# Side-chain recognition between a minibinder and a PaaI family thioesterase

The target is a PaaI family thioesterase from Thermoprotei.

Target sequence: MGMYTEIKPMVEKLVREGKNLEEALHLALIHYNPIYSILKLKIRELGEGKAVAEFPFLKEFVNPNGTLHGGIIAAVIDQVGAVASWTAHRGDDQVTLELKVNYLRPFTEDEAPFKAVGEVIKAGRNTVVTEIRLYGKSEKILAMGLGTWFK

Starting minibinder: SNYSPADAKKISSLLSSIETIVEKYVGSKETSISKKDATELKKLLKSLAKKDKDNEVIAKELEKMAEARIKNPELSKTNFIFLILFFLFPN

The predicted pose of the binder on its target:
């Protein structure tokens, strides 16, 4: 079942239960894809080929030196890239074809909360290419990604 | 939902008017919606909520988002434009 087909009725239900529209969308995204809850990822901006999200220091997912594991950082990049790409077509189907990550600086607790920004570079007929940048509270870039999504 | 021909025409007219305003902002350099356009969107969304039973709940919430932009014109357009397109103008 696709993203549009499942998200729309969930938002409508949550609004009828008393949530505002933005809150309802956030909760529907968490329900649709539990990875938002696992990563504690909060969407702040969504649309026009862009997504802005925030997430805390995830102490359960640190490597031995006390910084976030690279695989967890990649999961954030993949999800933020996916939802930014989705705003370019608002359809039901989308999968990741390719994801490259450059880890530039460690994700430490004193840099939290972190901000992830995904921006569509090119929306083609069947593919969307999106760039993702992750920042600490110092506004230094900590990681960046480039990915291709198939629609 | 089944509508009378008159109701269907009115709903289509309201959606067309909303789309005309929204399209000015899609891909534009503007970061927010003008107070004038937010005021007109509020009026159109209020009318849509009354006429279009299928969109009533969502149109009421979108009306609140338009009202917020009348009160604070600096609010970002992005979430509002996305939600209008997502719910009222699906691909």
């Amino acid at each position: 079942m696709g993203m549009y087909t499942e998200i729309k009725p969930m938002v409508e239900k949550l609004v009828r239960e008393g949530k505002n529209l933005e809150e309802a969308l956030h909760l529907a995204l968490i329900h649709y894809n539990p990875i938002y809850s696992i990563l504690k990822l909060k969407i702040r901006e969504l649309g026009e080929g862009k997504a802005v999200a925030e997430f805390p220091f995830l102490k359960e997912f640190v490597n031995p030196n006390g910084t976030l594991h690279g695989g967890i950082i990649a999961a954030v990049i993949d999800q933020v890239g996916a939802v930014a790409s989705w705003t370019a077509h608002r359809g039901d189907d989308q999968v990741t074809l390719e994801l490259k990550v450059n880890y530039l600086r460690p994700f430490t607790e004193d840099e939290a909360p972190f901000k992830a920004v995904g921006e569509v570079i090119k929306a083609g007929r069947n593919t969307v290419v999106t760039e993702i940048r992750l920042y600490g509270k110092s506004e230094k870039i900590l990681a960046m990604g480039l990915g291709t999504w198939f629609k | 939902s089944n509508y009378s021909p008159a109701d269907a025409k009115k709903i289509s007219s309201l959606l067309s008017s909303i789309e005309t305003i929204v399209e000015k902002y899609v891909g534009s350099k503007e970061t927010s919606i003008s107070k004038k356009d937010a005021t007109e969107l509020k009026k159109l969304l209020k009318s849509l909520a009354k006429k279009d039973k299928d969109n009533e709940v969502i149109a009421k919430e979108l009306e609140k988002m338009a009202e917020a932009r009348i009160k604070n014109p600096e609010l970002s357009k992005t979430n509002f434009i996305f939600l209008i397109l997502f719910f009222l103008f699906p691909n």

Every structure and outcome here reflects a computed picture of the interface, not a laboratory measurement.

## 1. Leu62→Asp/Phe82→Met

It would seem that Leu62→Asp/Phe82→Met leaves predicted affinity far below that of the starting binder, which remains the working design. Binder Leu62 normally rests on target Leu21, while binder Phe82 sits in a pocket lined by target Leu25, Leu46, Gly47, Trp86, Thr87 and Arg90. The mutant cannot be placed reliably, so its contacts are unknown. A charge beside a leucine and the loss of the ring are both plausible costs.

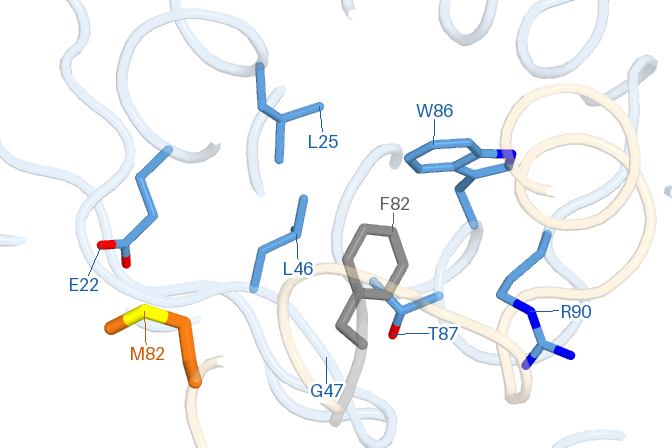
Phe82→Met is overlaid on the earlier pose near target Leu25, Trp86 and Arg90, with the old side chain gray, the new one orange and target residues blue. Dashes in these pictures mark polar contacts in a single prediction; the discussion ignores those that don't recur across predictions.

## 2. Glu61→Ser/Met65→Phe

Set against the working design, the Glu61→Ser/Met65→Phe mutant shows far inferior predicted binding. In binder helix 3, Glu61 lies across target Val15 and Leu21 and hydrogen-bonds to the Leu21 backbone. The shorter serine loses that bond and only grazes both residues. Binder Phe65 meets target Leu21 and Glu22 as methionine does, so the visible loss is at position 61, although either edit may contribute.

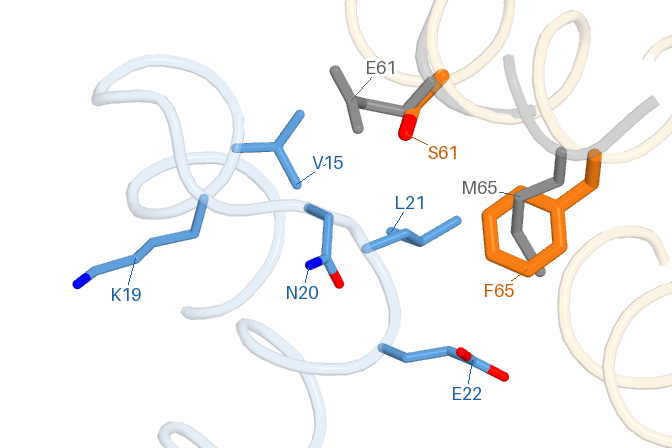
Glu61→Ser/Met65→Phe is shown with target Val15, Leu21 and Glu22.

## 3. Ile58→Gly/Leu83→Val

Swap in Ile58→Gly/Leu83→Val and the binder is predicted to end up weaker. Glycine removes the contact between binder Ile58 and target Glu12, and may also loosen helix 3. In helix 4, Val83 still reaches target Leu21. Binder Phe86 gains a contact with target Val11, and binder Phe87 a backbone hydrogen bond to target Lys8, but these apparently do not compensate.

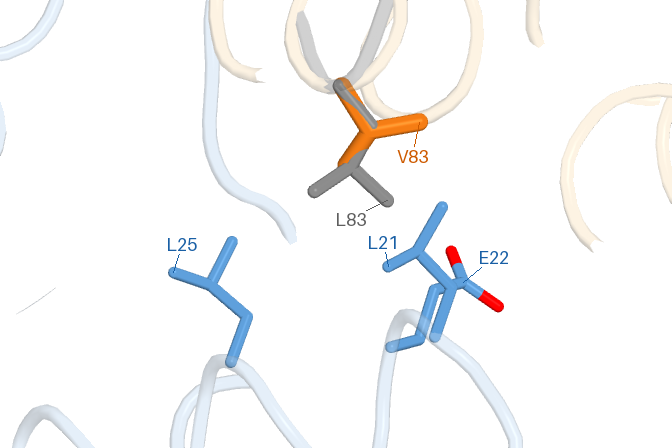
Leu83→Val is shown beside target Leu21, Glu22 and Leu25.

## 4. Glu56→Ala/Asn79→Gln/Phe87→Met

It would seem that Glu56→Ala/Asn79→Gln/Phe87→Met leaves predicted affinity higher, and all three edits enter the working design. In binder helix 4, Gln79 keeps asparagine's hydrogen bonds to target Glu22 and the Leu46 backbone. One methylene longer, it gives up the target Arg44 backbone and bonds to target His26.

Binder Met87 retains contact with target Lys8 and Val11, trades Leu21 for Glu12, and adds a backbone hydrogen bond to Lys8. Nearby, binder Leu83 gains target Glu22 and Leu25. Position 56 makes no lasting contact before or after. The glutamine's reach is an attractive explanation, but the edits cannot be credited separately.

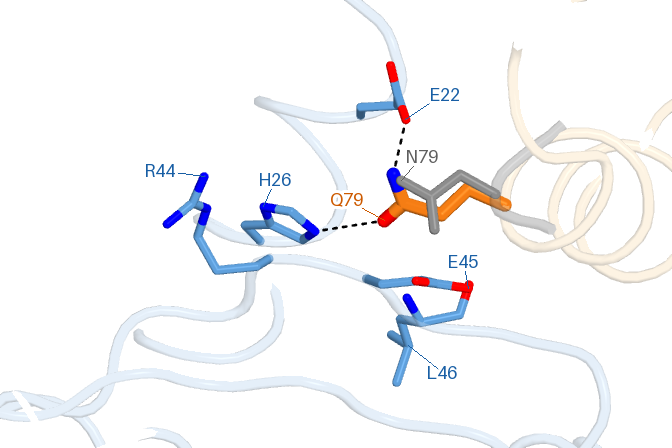
Asn79→Gln is shown with target Glu22, His26, Arg44 and Leu46.

## 5. Val26→Pro/Glu61→Tyr/Phe82→Met

Compared with the working design, the Val26→Pro/Glu61→Tyr/Phe82→Met mutant is far inferior in computed binding, and no dependable complex emerges. Binder Val26, in a loop, only brushes target Glu48, whereas Glu61 bonds to the target Leu21 backbone and Phe82 fills the pocket. Disturbing the latter two seems the likelier cause, though proline could also distort the loop.

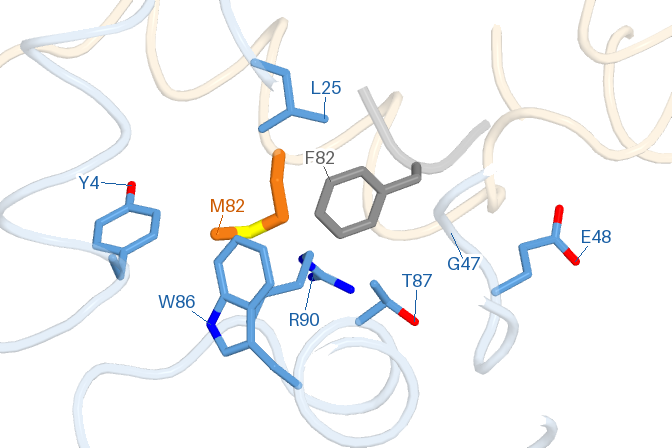
Phe82→Met is overlaid on the earlier pose among target Leu25, Trp86, Thr87 and Arg90.

## 6. Phe82→Val/Met87→Leu

Swap in Phe82→Val/Met87→Leu and the expected result is a much weaker binder. Its position on the target is too uncertain to assign contacts. Valine is probably too short to span the pocket from target Leu25 to Trp86, and branched leucine may fit less easily than methionine along target Lys8, Val11 and Glu12.

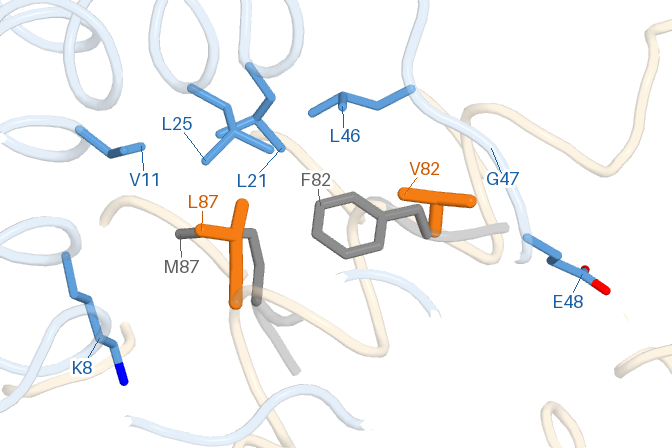
Phe82→Val/Met87→Leu is shown with target Lys8, Val11, Leu25 and Gly47.

## 7. Val57→Met/Glu61→Asp

Val57→Met/Glu61→Asp appears to leave modelled affinity lower. Binder Met57 covers target Val15 and Arg16 as valine does. Binder Asp61 preserves the bond to the target Leu21 backbone but no longer lies against Val15, suggesting that glutamate's length matters along with its carboxylate. Farther off, binder Gln79 loses its packing against target Glu22 and its bond to His26.

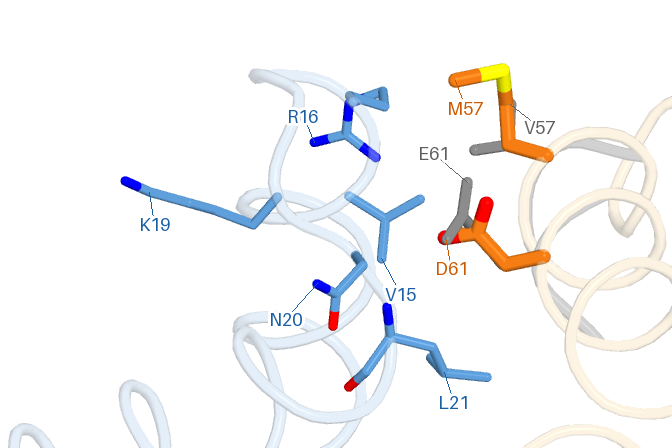
Val57→Met/Glu61→Asp is shown beside target Val15, Arg16 and Leu21.

## 8. Val57→Ile/Met65→Trp/Asn91→Asp

The Val57→Ile/Met65→Trp/Asn91→Asp mutant is set against the working design, and its predicted binding is far inferior. Binder Ile57 keeps valine's partners, and terminal residue 91 is marginal in either form. Binder Trp65, however, only skims target Leu21 and Glu22, where methionine fits closely. Binder Thr78 also loses its hold on target Glu45, and Gln79 its bond to target Glu22. The bulky indole may be unsettling helix 4.

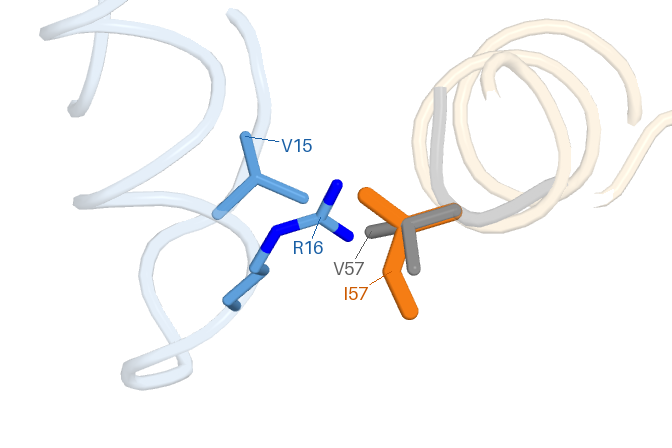
Val57→Ile is shown with target Val15 and Arg16.

## 9. Phe82→Leu/Leu85→Ile

Introduce Phe82→Leu/Leu85→Ile and the binder ends up much weaker in the prediction. Binder Leu82 stays in the pocket and picks up target Leu46, but loses Leu25 and Trp86. Binder Ile85, like leucine, leans on target Arg90. Contacts from binder Gln79 to target Glu45 and from binder Ile81 to target Glu48 also lapse. Hydrophobic character alone seems a poor substitute for the broad phenyl ring.

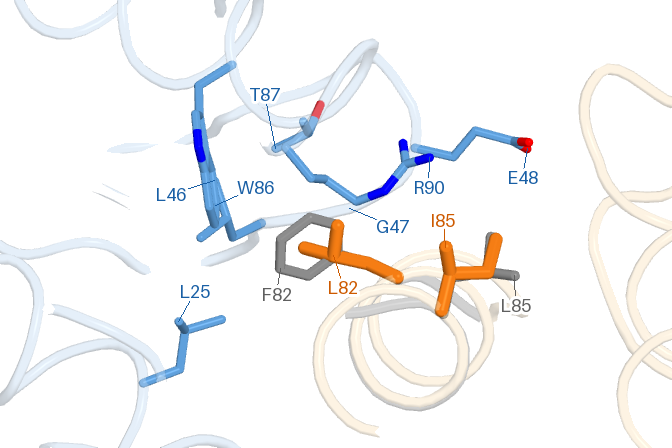
Phe82→Leu/Leu85→Ile is shown among target Leu25, Leu46, Trp86 and Arg90.

## 10. Leu85→Val/Phe89→Asn

It would seem that Leu85→Val/Phe89→Asn leaves computed affinity lower. Binder Val85 retains the contact with target Arg90, while loop residue 89 exchanges a glancing touch on Arg90 for one on target Tyr4. Binder Thr78 even gains target Glu48. These contacts do not explain the decline.

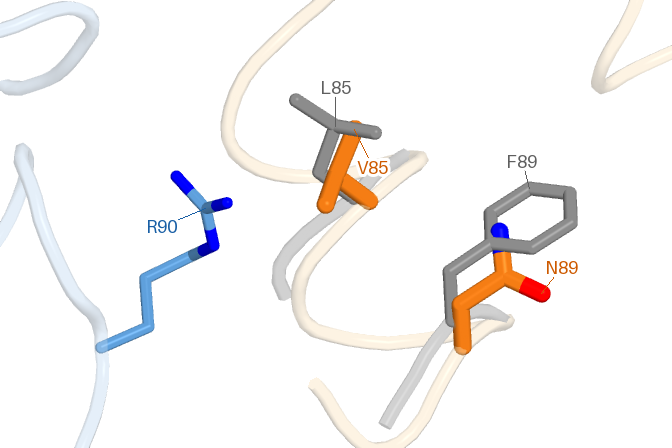
Leu85→Val/Phe89→Asn is shown beside target Arg90.

## 11. Leu62→Tyr/Phe82→Gln/Phe89→Tyr

Beside the working design, the Leu62→Tyr/Phe82→Gln/Phe89→Tyr mutant proves far inferior in modelled binding, with no trustworthy bound arrangement. Glutamine offers a polar amide to the pocket that holds the phenyl ring, and Tyr62 may crowd target Leu21. Binder Phe89 has little contact to lose, so its replacement is a less likely cause.

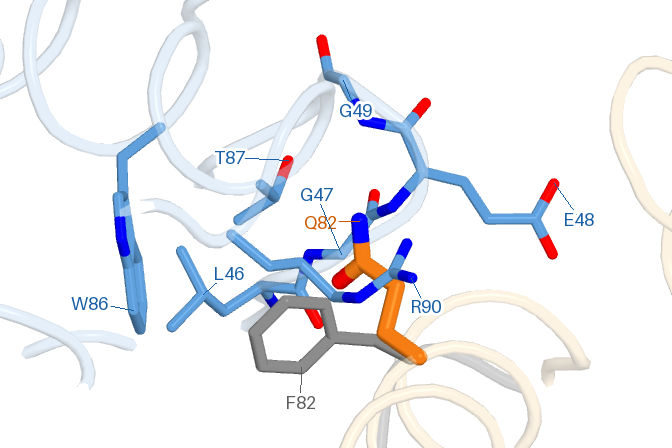
Phe82→Gln is overlaid on the earlier pose near target Leu46, Trp86, Thr87 and Arg90.

## 12. Phe82→Leu/Leu85→Glu/Pro90→Ala

Swap in Phe82→Leu/Leu85→Glu/Pro90→Ala and the binder is predicted to become much weaker. Binder Glu85 adds a salt bridge to target Arg90, and Ala90 meets target Lys8 as well as Tyr4, but Leu82 contacts only target Leu25 and Leu46. The whole binder shifts, gaining polar links to target Lys8 and Arg90 while helix 3 loses contacts with Arg16 and Leu21. New ion pairs apparently cannot make up for the original fit.

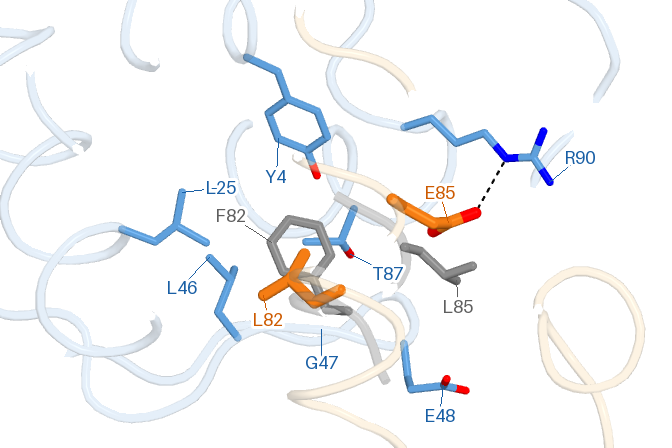
Phe82→Leu/Leu85→Glu is shown with target Leu25, Leu46, Glu48 and Arg90.

## 13. Glu61→Ile/Ser76→Asn/Thr78→His

Glu61→Ile/Ser76→Asn/Thr78→His would seem to leave predicted affinity far lower, and the mutant's placement is unresolved. Isoleucine cannot reproduce the side-chain bond from binder Glu61 to the target Leu21 backbone. Binder Thr78 bonds to target Glu45 and sits against Gly47, where histidine may be too large. Binder Ser76, in a loop, only skirts Glu45.

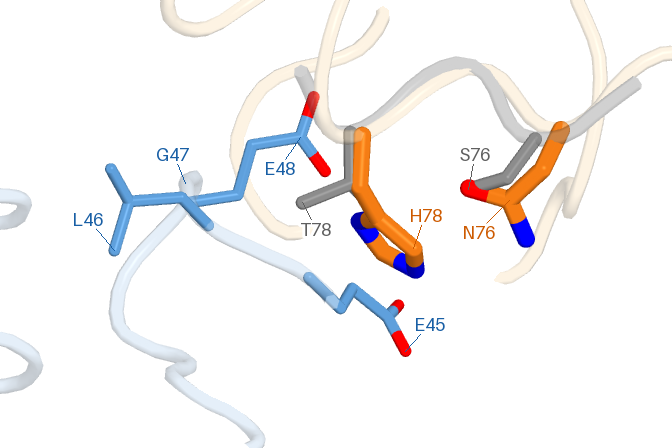
Ser76→Asn/Thr78→His is shown along target Glu45, Leu46, Gly47 and Glu48.

## 14. Leu85→Lys/Phe86→Leu

Set against the working design, the Leu85→Lys/Phe86→Leu mutant shows superior predicted binding, and both edits are carried forward. Binder Lys85 still lies along target Arg90, adds a backbone hydrogen bond to it, and forms a salt bridge with target Glu48, which binder Lys77 relinquishes. Binder Leu86 keeps target Tyr4, Trp86 and Arg90 but drops Ile7 and Lys8, while binder Asn91 gains a bond to the Arg90 backbone. The new polar network may outweigh the repulsion between lysine and arginine, though the smaller residue at 86 could also help.

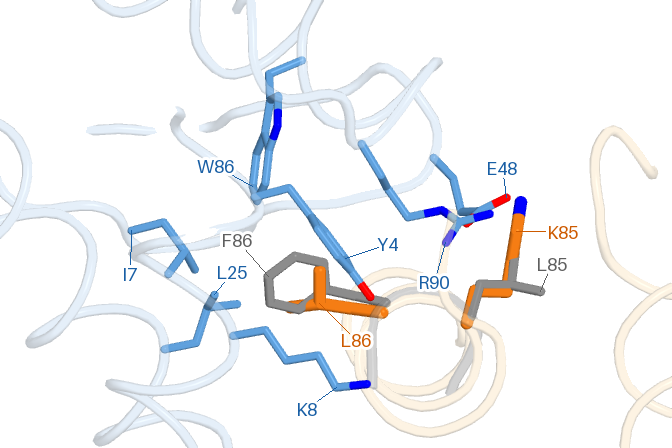
Leu85→Lys/Phe86→Leu is shown with target Tyr4, Glu48, Trp86 and Arg90.

## 15. Gln79→Glu/Phe82→Tyr/Leu83→Gly

With Gln79→Glu/Phe82→Tyr/Leu83→Gly swapped in, the binder is expected to be much weaker. Binder Glu79 still bonds to target His26 but faces Glu22 with a like charge. Binder Tyr82 loses the pocket contacts and merely grazes target Leu29, while Gly83 gives up nearly all of leucine's hold on target Leu21, Glu22 and Leu25. The binder moves, making new contacts elsewhere as Val57 and Ile58 lose target partners. Repulsion, the added hydroxyl and lost packing could each contribute.

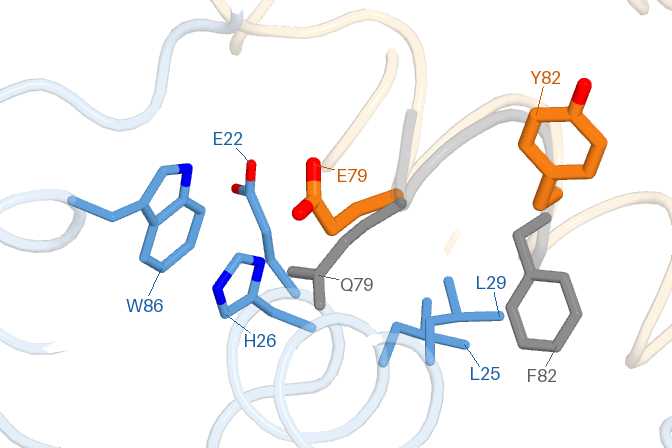
Gln79→Glu/Phe82→Tyr is shown near target Glu22, His26 and Leu29, with the old binder overlaid on the new pose.

## 16. Ile58→Tyr/Gln79→Ala/Leu83→Ile

It would seem that Ile58→Tyr/Gln79→Ala/Leu83→Ile leaves modelled affinity far lower. Binder Tyr58 adds a hydrogen bond to target Arg16, and Ile83 keeps leucine's partners. Binder Ala79 touches target Glu22 but forfeits the bonds to Glu22, His26 and the Leu46 backbone, probably the main cost. Binder Thr78 gains a backbone bond with target Glu48, yet it, Val57 and Met87 each lose some packing.

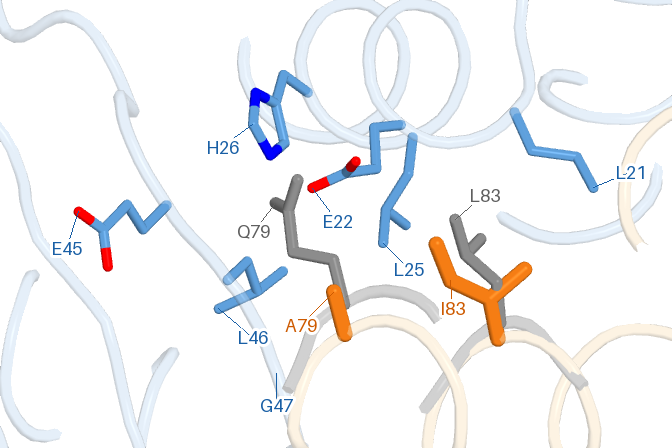
Gln79→Ala/Leu83→Ile is shown with target Glu22, Leu25, His26 and Leu46.

## The resulting design and the target's preferences

The best design overall is mutant 14, which carries Glu56→Ala/Asn79→Gln/Leu85→Lys/Phe86→Leu/Phe87→Met. It is predicted to bind far better than the start, through a confidently modelled interface.

Final minibinder: SNYSPADAKKISSLLSSIETIVEKYVGSKETSISKKDATELKKLLKSLAKKDKDNAVIAKELEKMAEARIKNPELSKTQFIFLIKLMLFPN

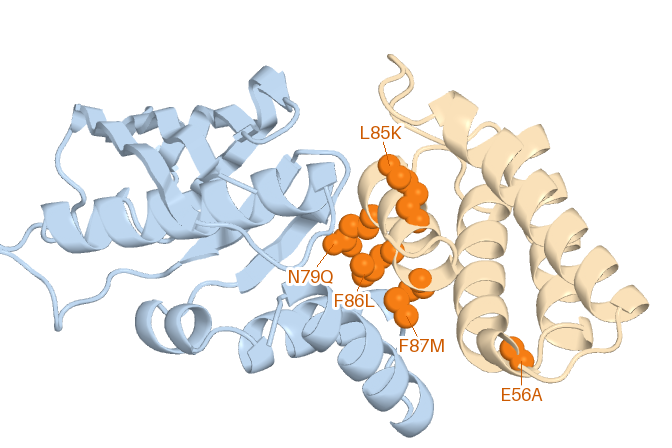
The final complex is shown with the target pale blue, the binder pale orange and side chains that differ from the start as orange spheres.

Because the edits come in groups, preferences at single positions are inferences. In binder helix 4, the predictions favor phenylalanine at 82, in the pocket between target Leu25 and Trp86. Every mutant with Met, Val, Leu, Gln or Tyr there fares far worse. They also favor a small hydrogen-bonding threonine at 78, the long neutral amide of glutamine at 79, and leucine at 83. Lysine at 85, reaching target Glu48, does well together with leucine at 86 and flexible methionine at 87.

In binder helix 3, the predictions favor Val57, Ile58, Leu62 and Met65 as a nonaromatic, hydrophobic cover for the region around target Val15 and Leu21, with glutamate at 61 long enough to reach both. They argue against aromatic bulk at binder positions 62 and 65, glycine at 58 or 83, and acidic side chains at 62, 79 or 85. An added hydrogen bond or salt bridge is not expected to pay if it comes at the expense of the filled pocket or the bonds of Gln79.